User: The target is the Fe-S cluster assembly protein HesB from a Streptosporangiales bacterium.

Target sequence: MLALTDNAVSVIRQLASTTETPETTGVRIATSDEETLSLALAPEATDGDQVVENQGARVYLAGDAATLLNDRTLDAAVEEDGSVQFFVAPDAPETPQEG

Starting nanobody, numbered sequentially along the chain: QVQLQESGGGLVQAGGSLRLSCAASGSISSIDAMGWYRQAPGKEREFVATILPSGNIYYADSVKGRFTISRDNAKNTVYLQMNSLKPEDTAVYYCAVEKGVTYPGGGGYHYWGQGTQVTVSS

This is the structural model for those sequences.
Amino acid sequence: MLALTDNAVSVIRQLASTTETPETTGVRIATSDEETLSLALAPEATDGDQVVENQGARVYLAGDAATLLNDRTLDAAVEEDGSVQFFVAPDAPETPQEG
Amino acid sequence: QVQLQESGGGLVQAGGSLRLSCAASGSISSIDAMGWYRQAPGKEREFVATILPSGNIYYADSVKGRFTISRDNAKNTVYLQMNSLKPEDTAVYYCAVEKGVTYPGGGGYHYWGQGTQVTVSS
């Protein structure tokens, strides 16, 4: 199952709450080009999605993304222009968190 | 384009230390992840260490406690301090810059250096 860092949780919650969106809103991750990821807000899970929820942050994983990201860790960073980037760590989280 | 230049590799006896450096240039910013991978002959390239823009640091289990990654954002340079080296650490070490997956959208680009040989003799 995909793990979320505290940064990822915070960013996902912020993204889901910046508009009047359903309480089930989360970030959906799918593969777009075999092993390239695509991310977008989704108001709810699509049939067959794996649901990852941590402290109010929701991630919906399409089937191929769920396989690819299994036992990985999702982290996040915000660029100077306000855009968000996500990083997938190759192993389980074992690093101290600093915000 | 990102250009990566590794240095600091060499031959060292088991128990010794080496410090690798990698300077990045081109389309690089402080929000890019930087890290190290290695490839021994006949094996797949494996993860060693990465430092993310968040400040989070990840290590492979095989190097945890012996290797330390750090970065100098002003110089766009990442370092790998390798202590207590073992013959199993023998490999070509590659510096990597990772552009994150952009939201909304996608991505996840990696740029690789040419590698620097580290050889640990018993």

Advisor: All structures and binding changes here are computed predictions, not observations.

User: What does the nanobody substitution Val101Tyr do?

Advisor: It is predicted to be neutral, so the parent sequence stays. In CDR3, tyrosine keeps valine's contacts with target Leu37, Leu39 and Phe86 and also reaches Val88. Binder Gly107 loses its backbone hydrogen bond to Leu37, perhaps offsetting that gain.

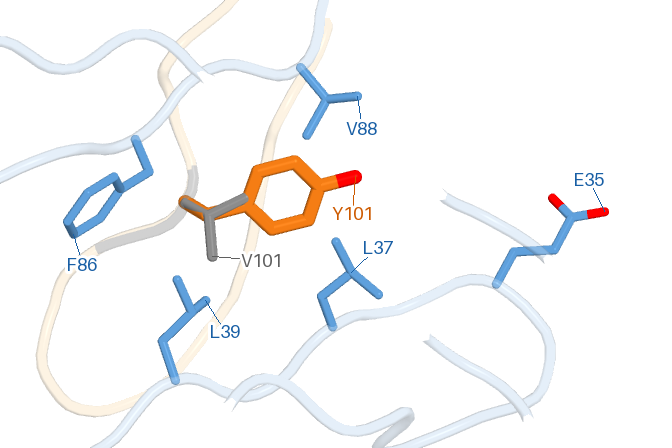
Val101Tyr near target Leu37, Leu39, Phe86 and Val88, with the old side chain gray, the new orange and target residues blue. These views use one predicted model apiece and draw its polar contacts as dashes; the description keeps to bonds found in a majority of the models.

User: And Thr102Asp next door?

Advisor: Predicted binding is about unchanged, and the substitution is not kept. Threonine only grazes target Val84 and Gln85. The aspartate variant cannot be placed reliably, so contacts offer no explanation.

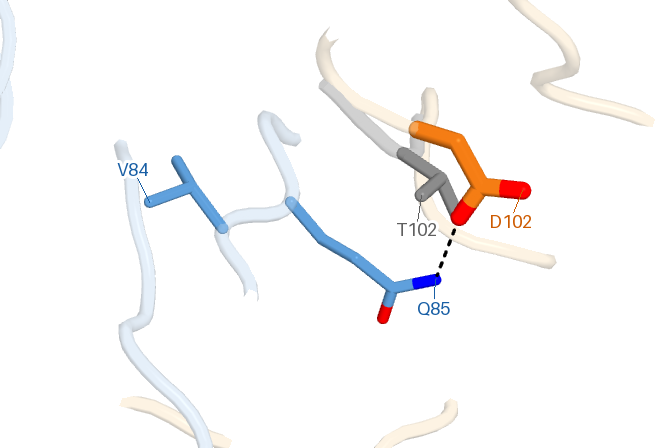
Thr102Asp with target Val84 and Gln85.

User: What about reversing a CDR3 charge with Glu98Arg?

Advisor: This comes out ahead in the prediction and becomes the parent sequence. Glutamate hardly reaches target Phe87 and Val88, whereas arginine hydrogen-bonds to the Val88 backbone and lies against Ala92. The nanobody shifts, and its framework Tyr37 gains a hydrogen bond to target Asp91. A positive charge plausibly suits this acidic stretch better.

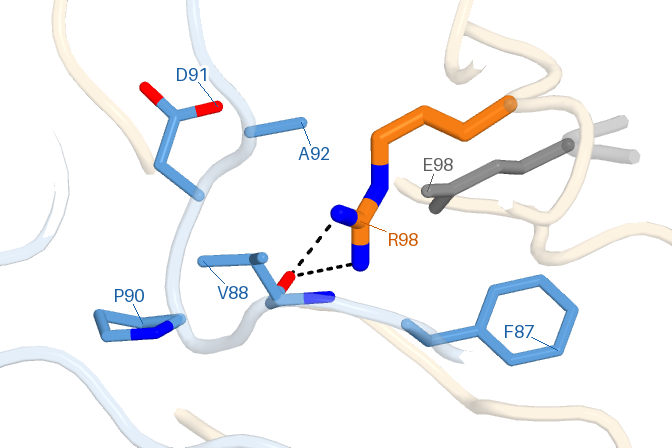
Glu98Arg beside target Val88, Asp91 and Ala92.

User: How does His110Lys fare, later in CDR3?

Advisor: Predicted binding is stronger, and lysine is carried forward. Histidine rests against target Ala92, while the longer, positively charged lysine forms a salt bridge with Asp91, the likely source of the gain.

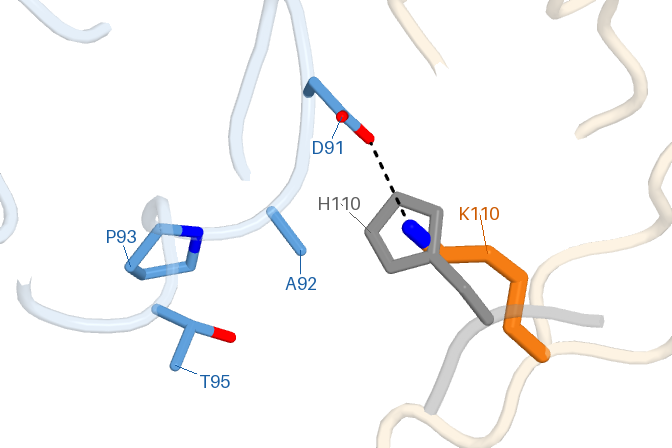
His110Lys near target Asp91 and Ala92.

User: The next round is Leu52Tyr + Ser54Lys, in CDR2.

Advisor: The pair is predicted to be strongly deleterious and is dropped. In the parent sequence, Leu52 contacts target Asp75 and Phe87, and Ser54 hydrogen-bonds to Asp75. The variant's placement is uncertain. Larger side chains may crowd this patch, but neither substitution can be blamed individually.

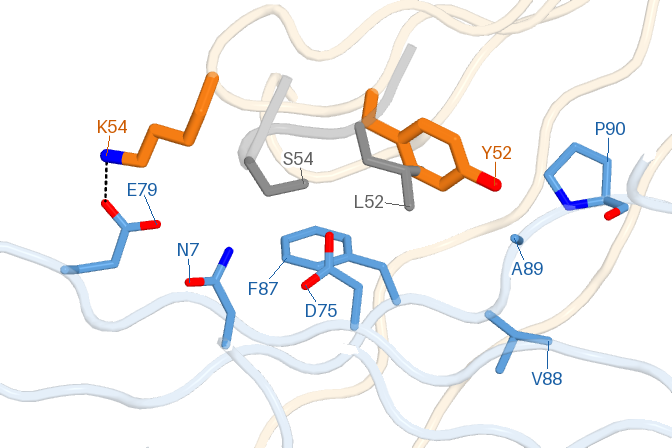
Leu52Tyr + Ser54Lys around target Asp75 and Phe87.

User: And Asn56His in the same loop?

Advisor: It falls behind in the prediction, so asparagine stays. Its hydrogen bond to target Asp75 gives way to a histidine contact with Thr5, and binder Leu52 moves from target Phe87 to Ala89. The new contacts apparently do not repay the lost ones.

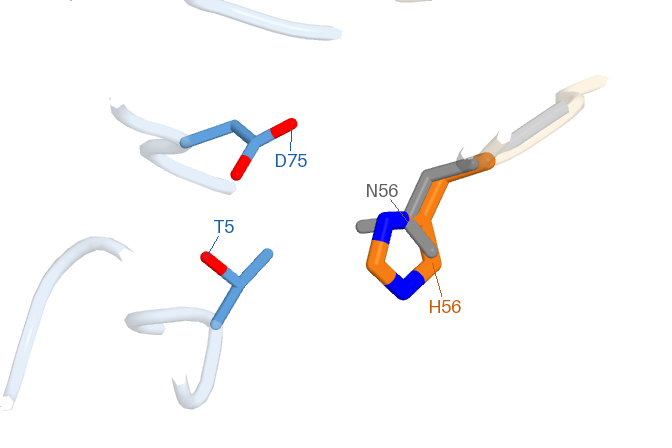
Asn56His with target Thr5 and Asp75.

User: Back in CDR3, what does Pro104Met do?

Advisor: The prediction is neutral, and proline remains. Either side chain merely brushes target Leu39. Binder Thr102 loses a hydrogen bond to target Gln85, and binder Tyr103 loses contact with Leu39 and Ala40, at no evident cost.

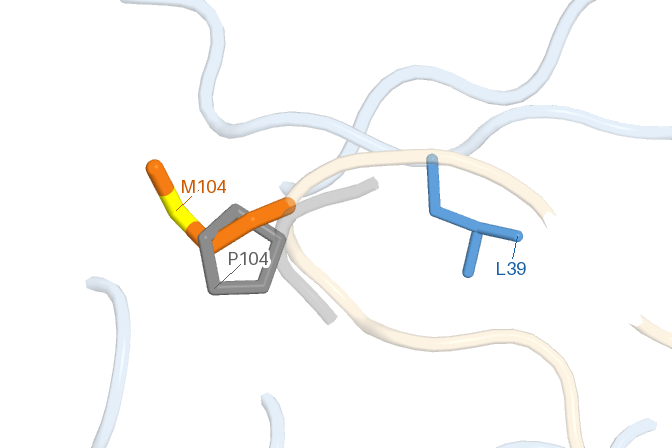
Pro104Met beside target Leu39.

User: What if a hydroxyl is removed, with Tyr103Phe?

Advisor: Predicted binding stays level, so the parent sequence is unchanged. Both rings sit among target Leu15, Leu39, Ala40, Leu41, Val84 and Phe86, with a backbone hydrogen bond to Val84. Phenylalanine adds Val27. The hydroxyl seems dispensable in this hydrophobic pocket.

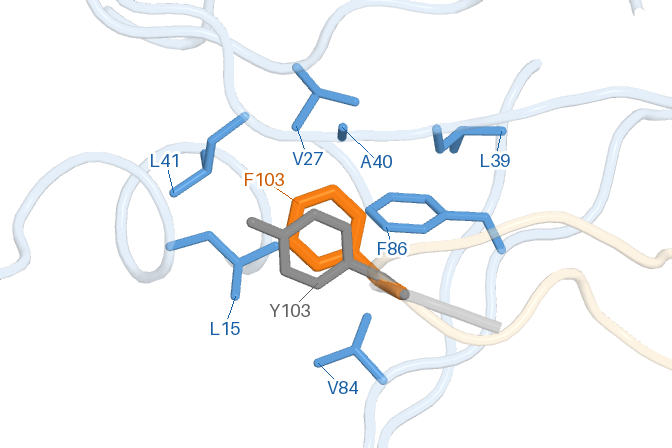
Tyr103Phe among target Leu15, Val27, Leu39, Val84 and Phe86.

User: What happens with Tyr58Phe + Val101Tyr?

Advisor: Together they are predicted to be beneficial, and both are kept. In CDR2, residue 58 holds on to target Ala89 and trades Pro90 for Thr73. Where Val101 now touches only Leu39, tyrosine also covers Leu37 and Phe86. Binder Arg98 gains a salt bridge with target Asp91. Val101Tyr alone was neutral in an earlier parent sequence and Tyr58Phe is untested alone, so the credit cannot be divided.

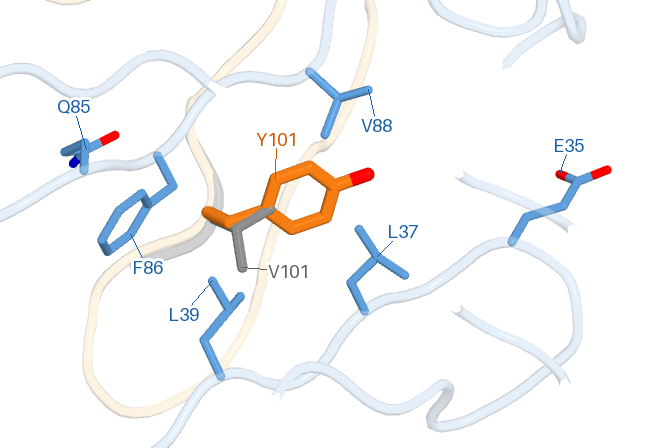
Val101Tyr against target Leu37, Leu39 and Phe86.

User: How about Lys110Phe?

Advisor: Predicted binding is weaker, and lysine stays. Phenylalanine touches target Asp91 but can make neither lysine's salt bridge to it nor the hydrogen bond to the Ala92 backbone. That suggests the charged tip matters more than bulk.

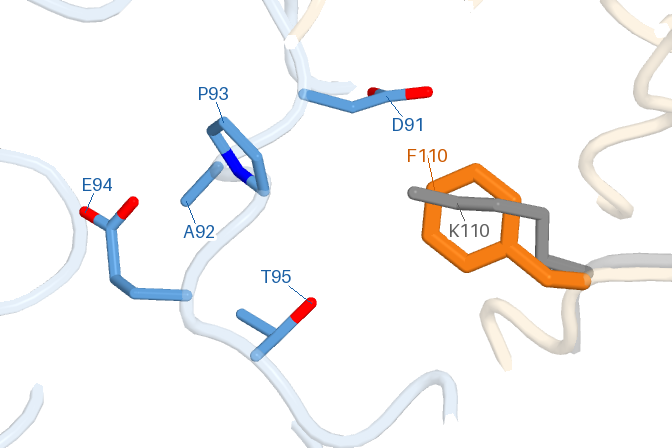
Lys110Phe near target Asp91 and Ala92.

User: And Pro53Ala, in CDR2?

Advisor: It comes out far behind in the prediction and is discarded. Alanine still touches target Phe87, as proline does, but binder Ala33 loses Phe87 and binder Arg98 loses its close contact with Asp91. These changes hardly explain so large a drop; proline's rigidity may hold the loop in shape.

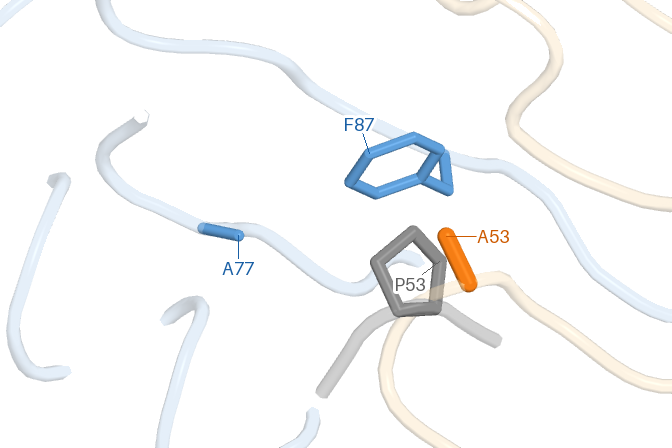
Pro53Ala with target Ala77 and Phe87.

User: What does Thr50Lys do at the start of that loop?

Advisor: Predicted binding is much weaker, so threonine is retained. Threonine scarcely meets target Ala89, while lysine hydrogen-bonds to the Val88 backbone and forms a salt bridge with Asp91. However, binder Arg98 loses its own Val88 bond and its packing against Asp91, and binder Tyr101 leaves target Leu39. Lysine seems to compete with arginine for the same partners.

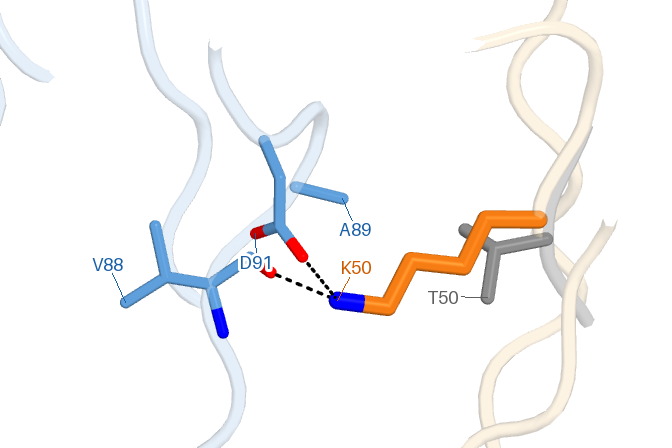
Thr50Lys near target Val88, Ala89 and Asp91.

User: Next is Tyr103Asn.

Advisor: This is predicted to be beneficial and enters the parent sequence. Asparagine keeps contact with target Leu15, Leu39, Ala40 and Phe86. It gives up tyrosine's hydrogen bonds to the Leu41 and Val84 backbones for one to the Ala40 backbone, and binder Pro104 settles against Ala40. The contacts do not clearly explain why a small polar residue does better in a hydrophobic pocket.

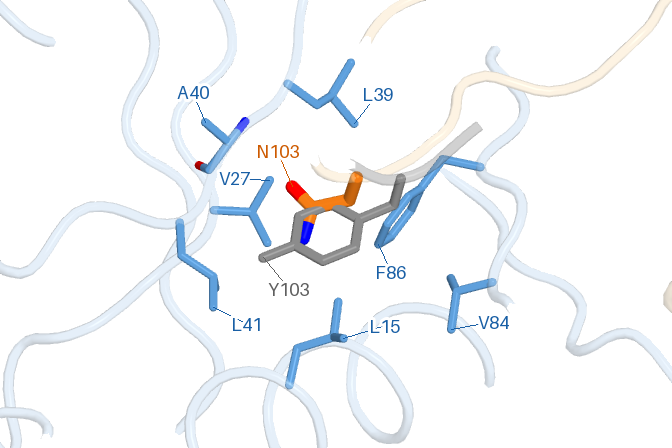
Tyr103Asn among target Leu15, Leu39, Ala40 and Phe86.

User: From there, what about Asn103Phe + Gly107Ala?

Advisor: The pair comes out ahead in the prediction, and both are carried forward. Phenylalanine loses the hydrogen bond to target Ala40, but adds contacts with Val27, Leu41 and Val84 and restores the Val84 backbone bond. Residue 107 stays peripheral, skimming target Thr95 instead of Leu37. Binder Arg98 gains a salt bridge with target Glu94 and a hydrogen bond to the Pro90 backbone. Fuller packing may help, but Tyr103Phe was neutral earlier, and neither substitution is isolated here.

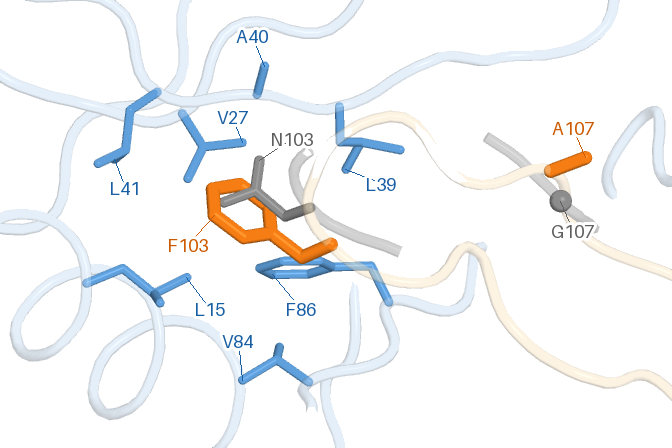
Asn103Phe + Gly107Ala, with target Leu15, Val27, Leu41, Val84 and Phe86.

User: What if a side chain is removed, with Lys110Gly?

Advisor: That is predicted to be strongly deleterious and is not kept. Lysine now forms salt bridges with target Asp91 and Glu94, hydrogen-bonds to the Ala92 backbone, and pairs its own backbone with Thr95 and Gln97. Glycine only grazes Pro96 and Gln97, and binder Tyr101 loses target Ala92 and Pro93. Lysine probably anchors the target's C-terminal tail.

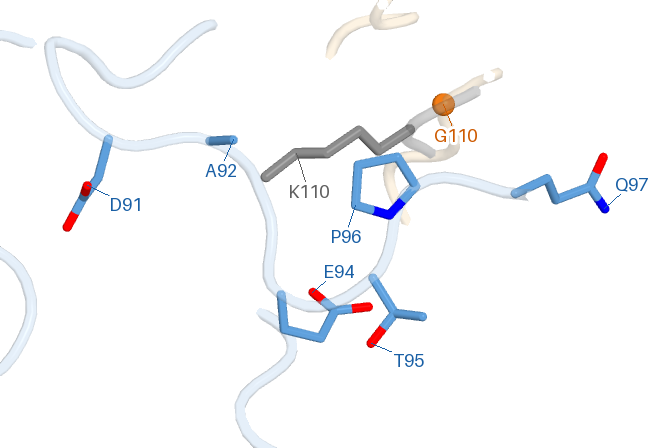
Lys110Gly beside target Asp91, Glu94, Thr95, Pro96 and Gln97.

User: And Lys110Tyr?

Advisor: Predicted binding is weaker, so lysine remains. Tyrosine hydrogen-bonds to target Asp91 but lacks the salt bridges and backbone pairing. Binder Arg98 also switches its salt bridge from Glu94 to Asp91. A hydroxyl appears to be an incomplete substitute for the charge.

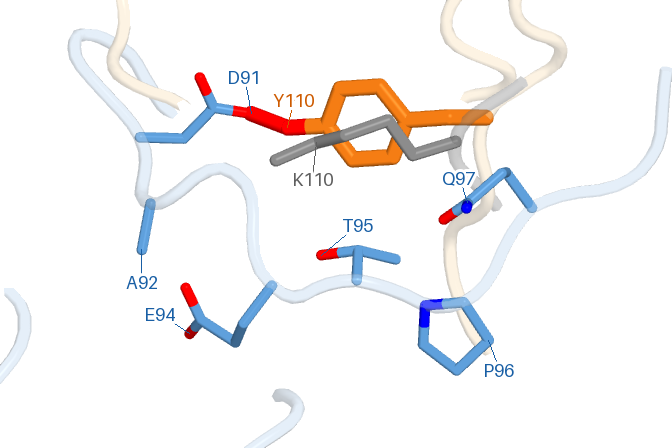
Lys110Tyr near target Asp91, Glu94 and Thr95.

User: What about Asp32Asn + Tyr111Phe?

Advisor: They are predicted to be neutral, and neither is kept. In CDR1, residue 32 has only marginal contact with target Phe87 either way. At the end of CDR3, the ring at 111 moves from target Gln97 to Gly99. Binder Arg98 again exchanges Glu94 for Asp91, so that exchange need not be costly.

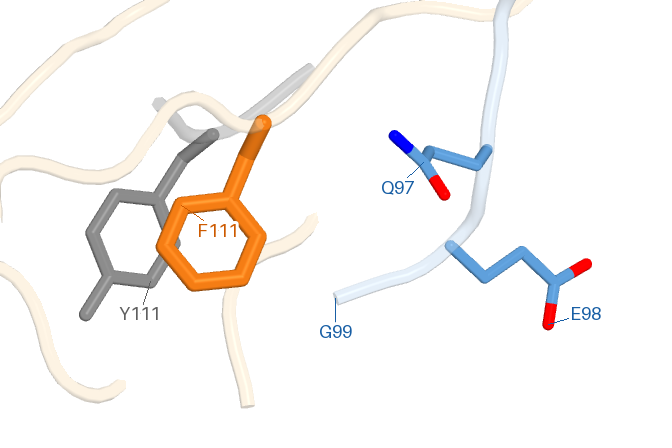
Tyr111Phe with target Gln97, Glu98 and Gly99.

User: Which design is best overall?

Advisor: The one with Tyr58Phe + Glu98Arg + Val101Tyr + Tyr103Phe + Gly107Ala + His110Lys. Its predicted binding is much stronger than that of the starting nanobody, and its interface is modelled with confidence.

Final sequence: QVQLQESGGGLVQAGGSLRLSCAASGSISSIDAMGWYRQAPGKEREFVATILPSGNIFYADSVKGRFTISRDNAKNTVYLQMNSLKPEDTAVYYCAVRKGYTFPGGAGYKYWGQGTQVTVSS

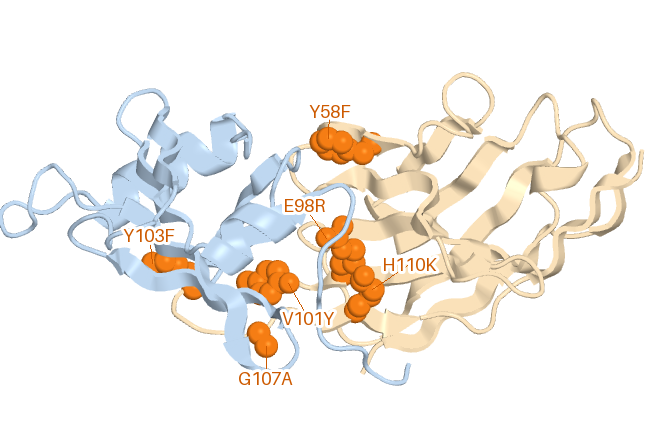
The final complex, with the target pale blue, the binder pale orange and side chains that differ from the start as orange spheres.

User: What does this target want from a binder?

Advisor: The predictions favor long, positive side chains at binder positions 98 and 110, facing target Asp91 and Glu94. They disfavor glycine or an aromatic ring at 110, and a competing lysine at 50.

They also favor a CDR3 that pairs its backbone with target Leu39, Val84 and Phe86 while covering the hydrophobic surface there. The best design has Tyr101 against target Leu37 and Leu39, and Phe103 in the pocket lined by Leu15, Val27 and Phe86. Both arrive in paired substitutions, and asparagine also does well at 103, so neither ring is shown to be essential.

In CDR2, the predictions favor keeping Pro53 against target Phe87, and Leu52 with the small polar Ser54 and Asn56 near target Asp75. They argue against alanine at 53, histidine at 56, and enlarging 52 and 54 together.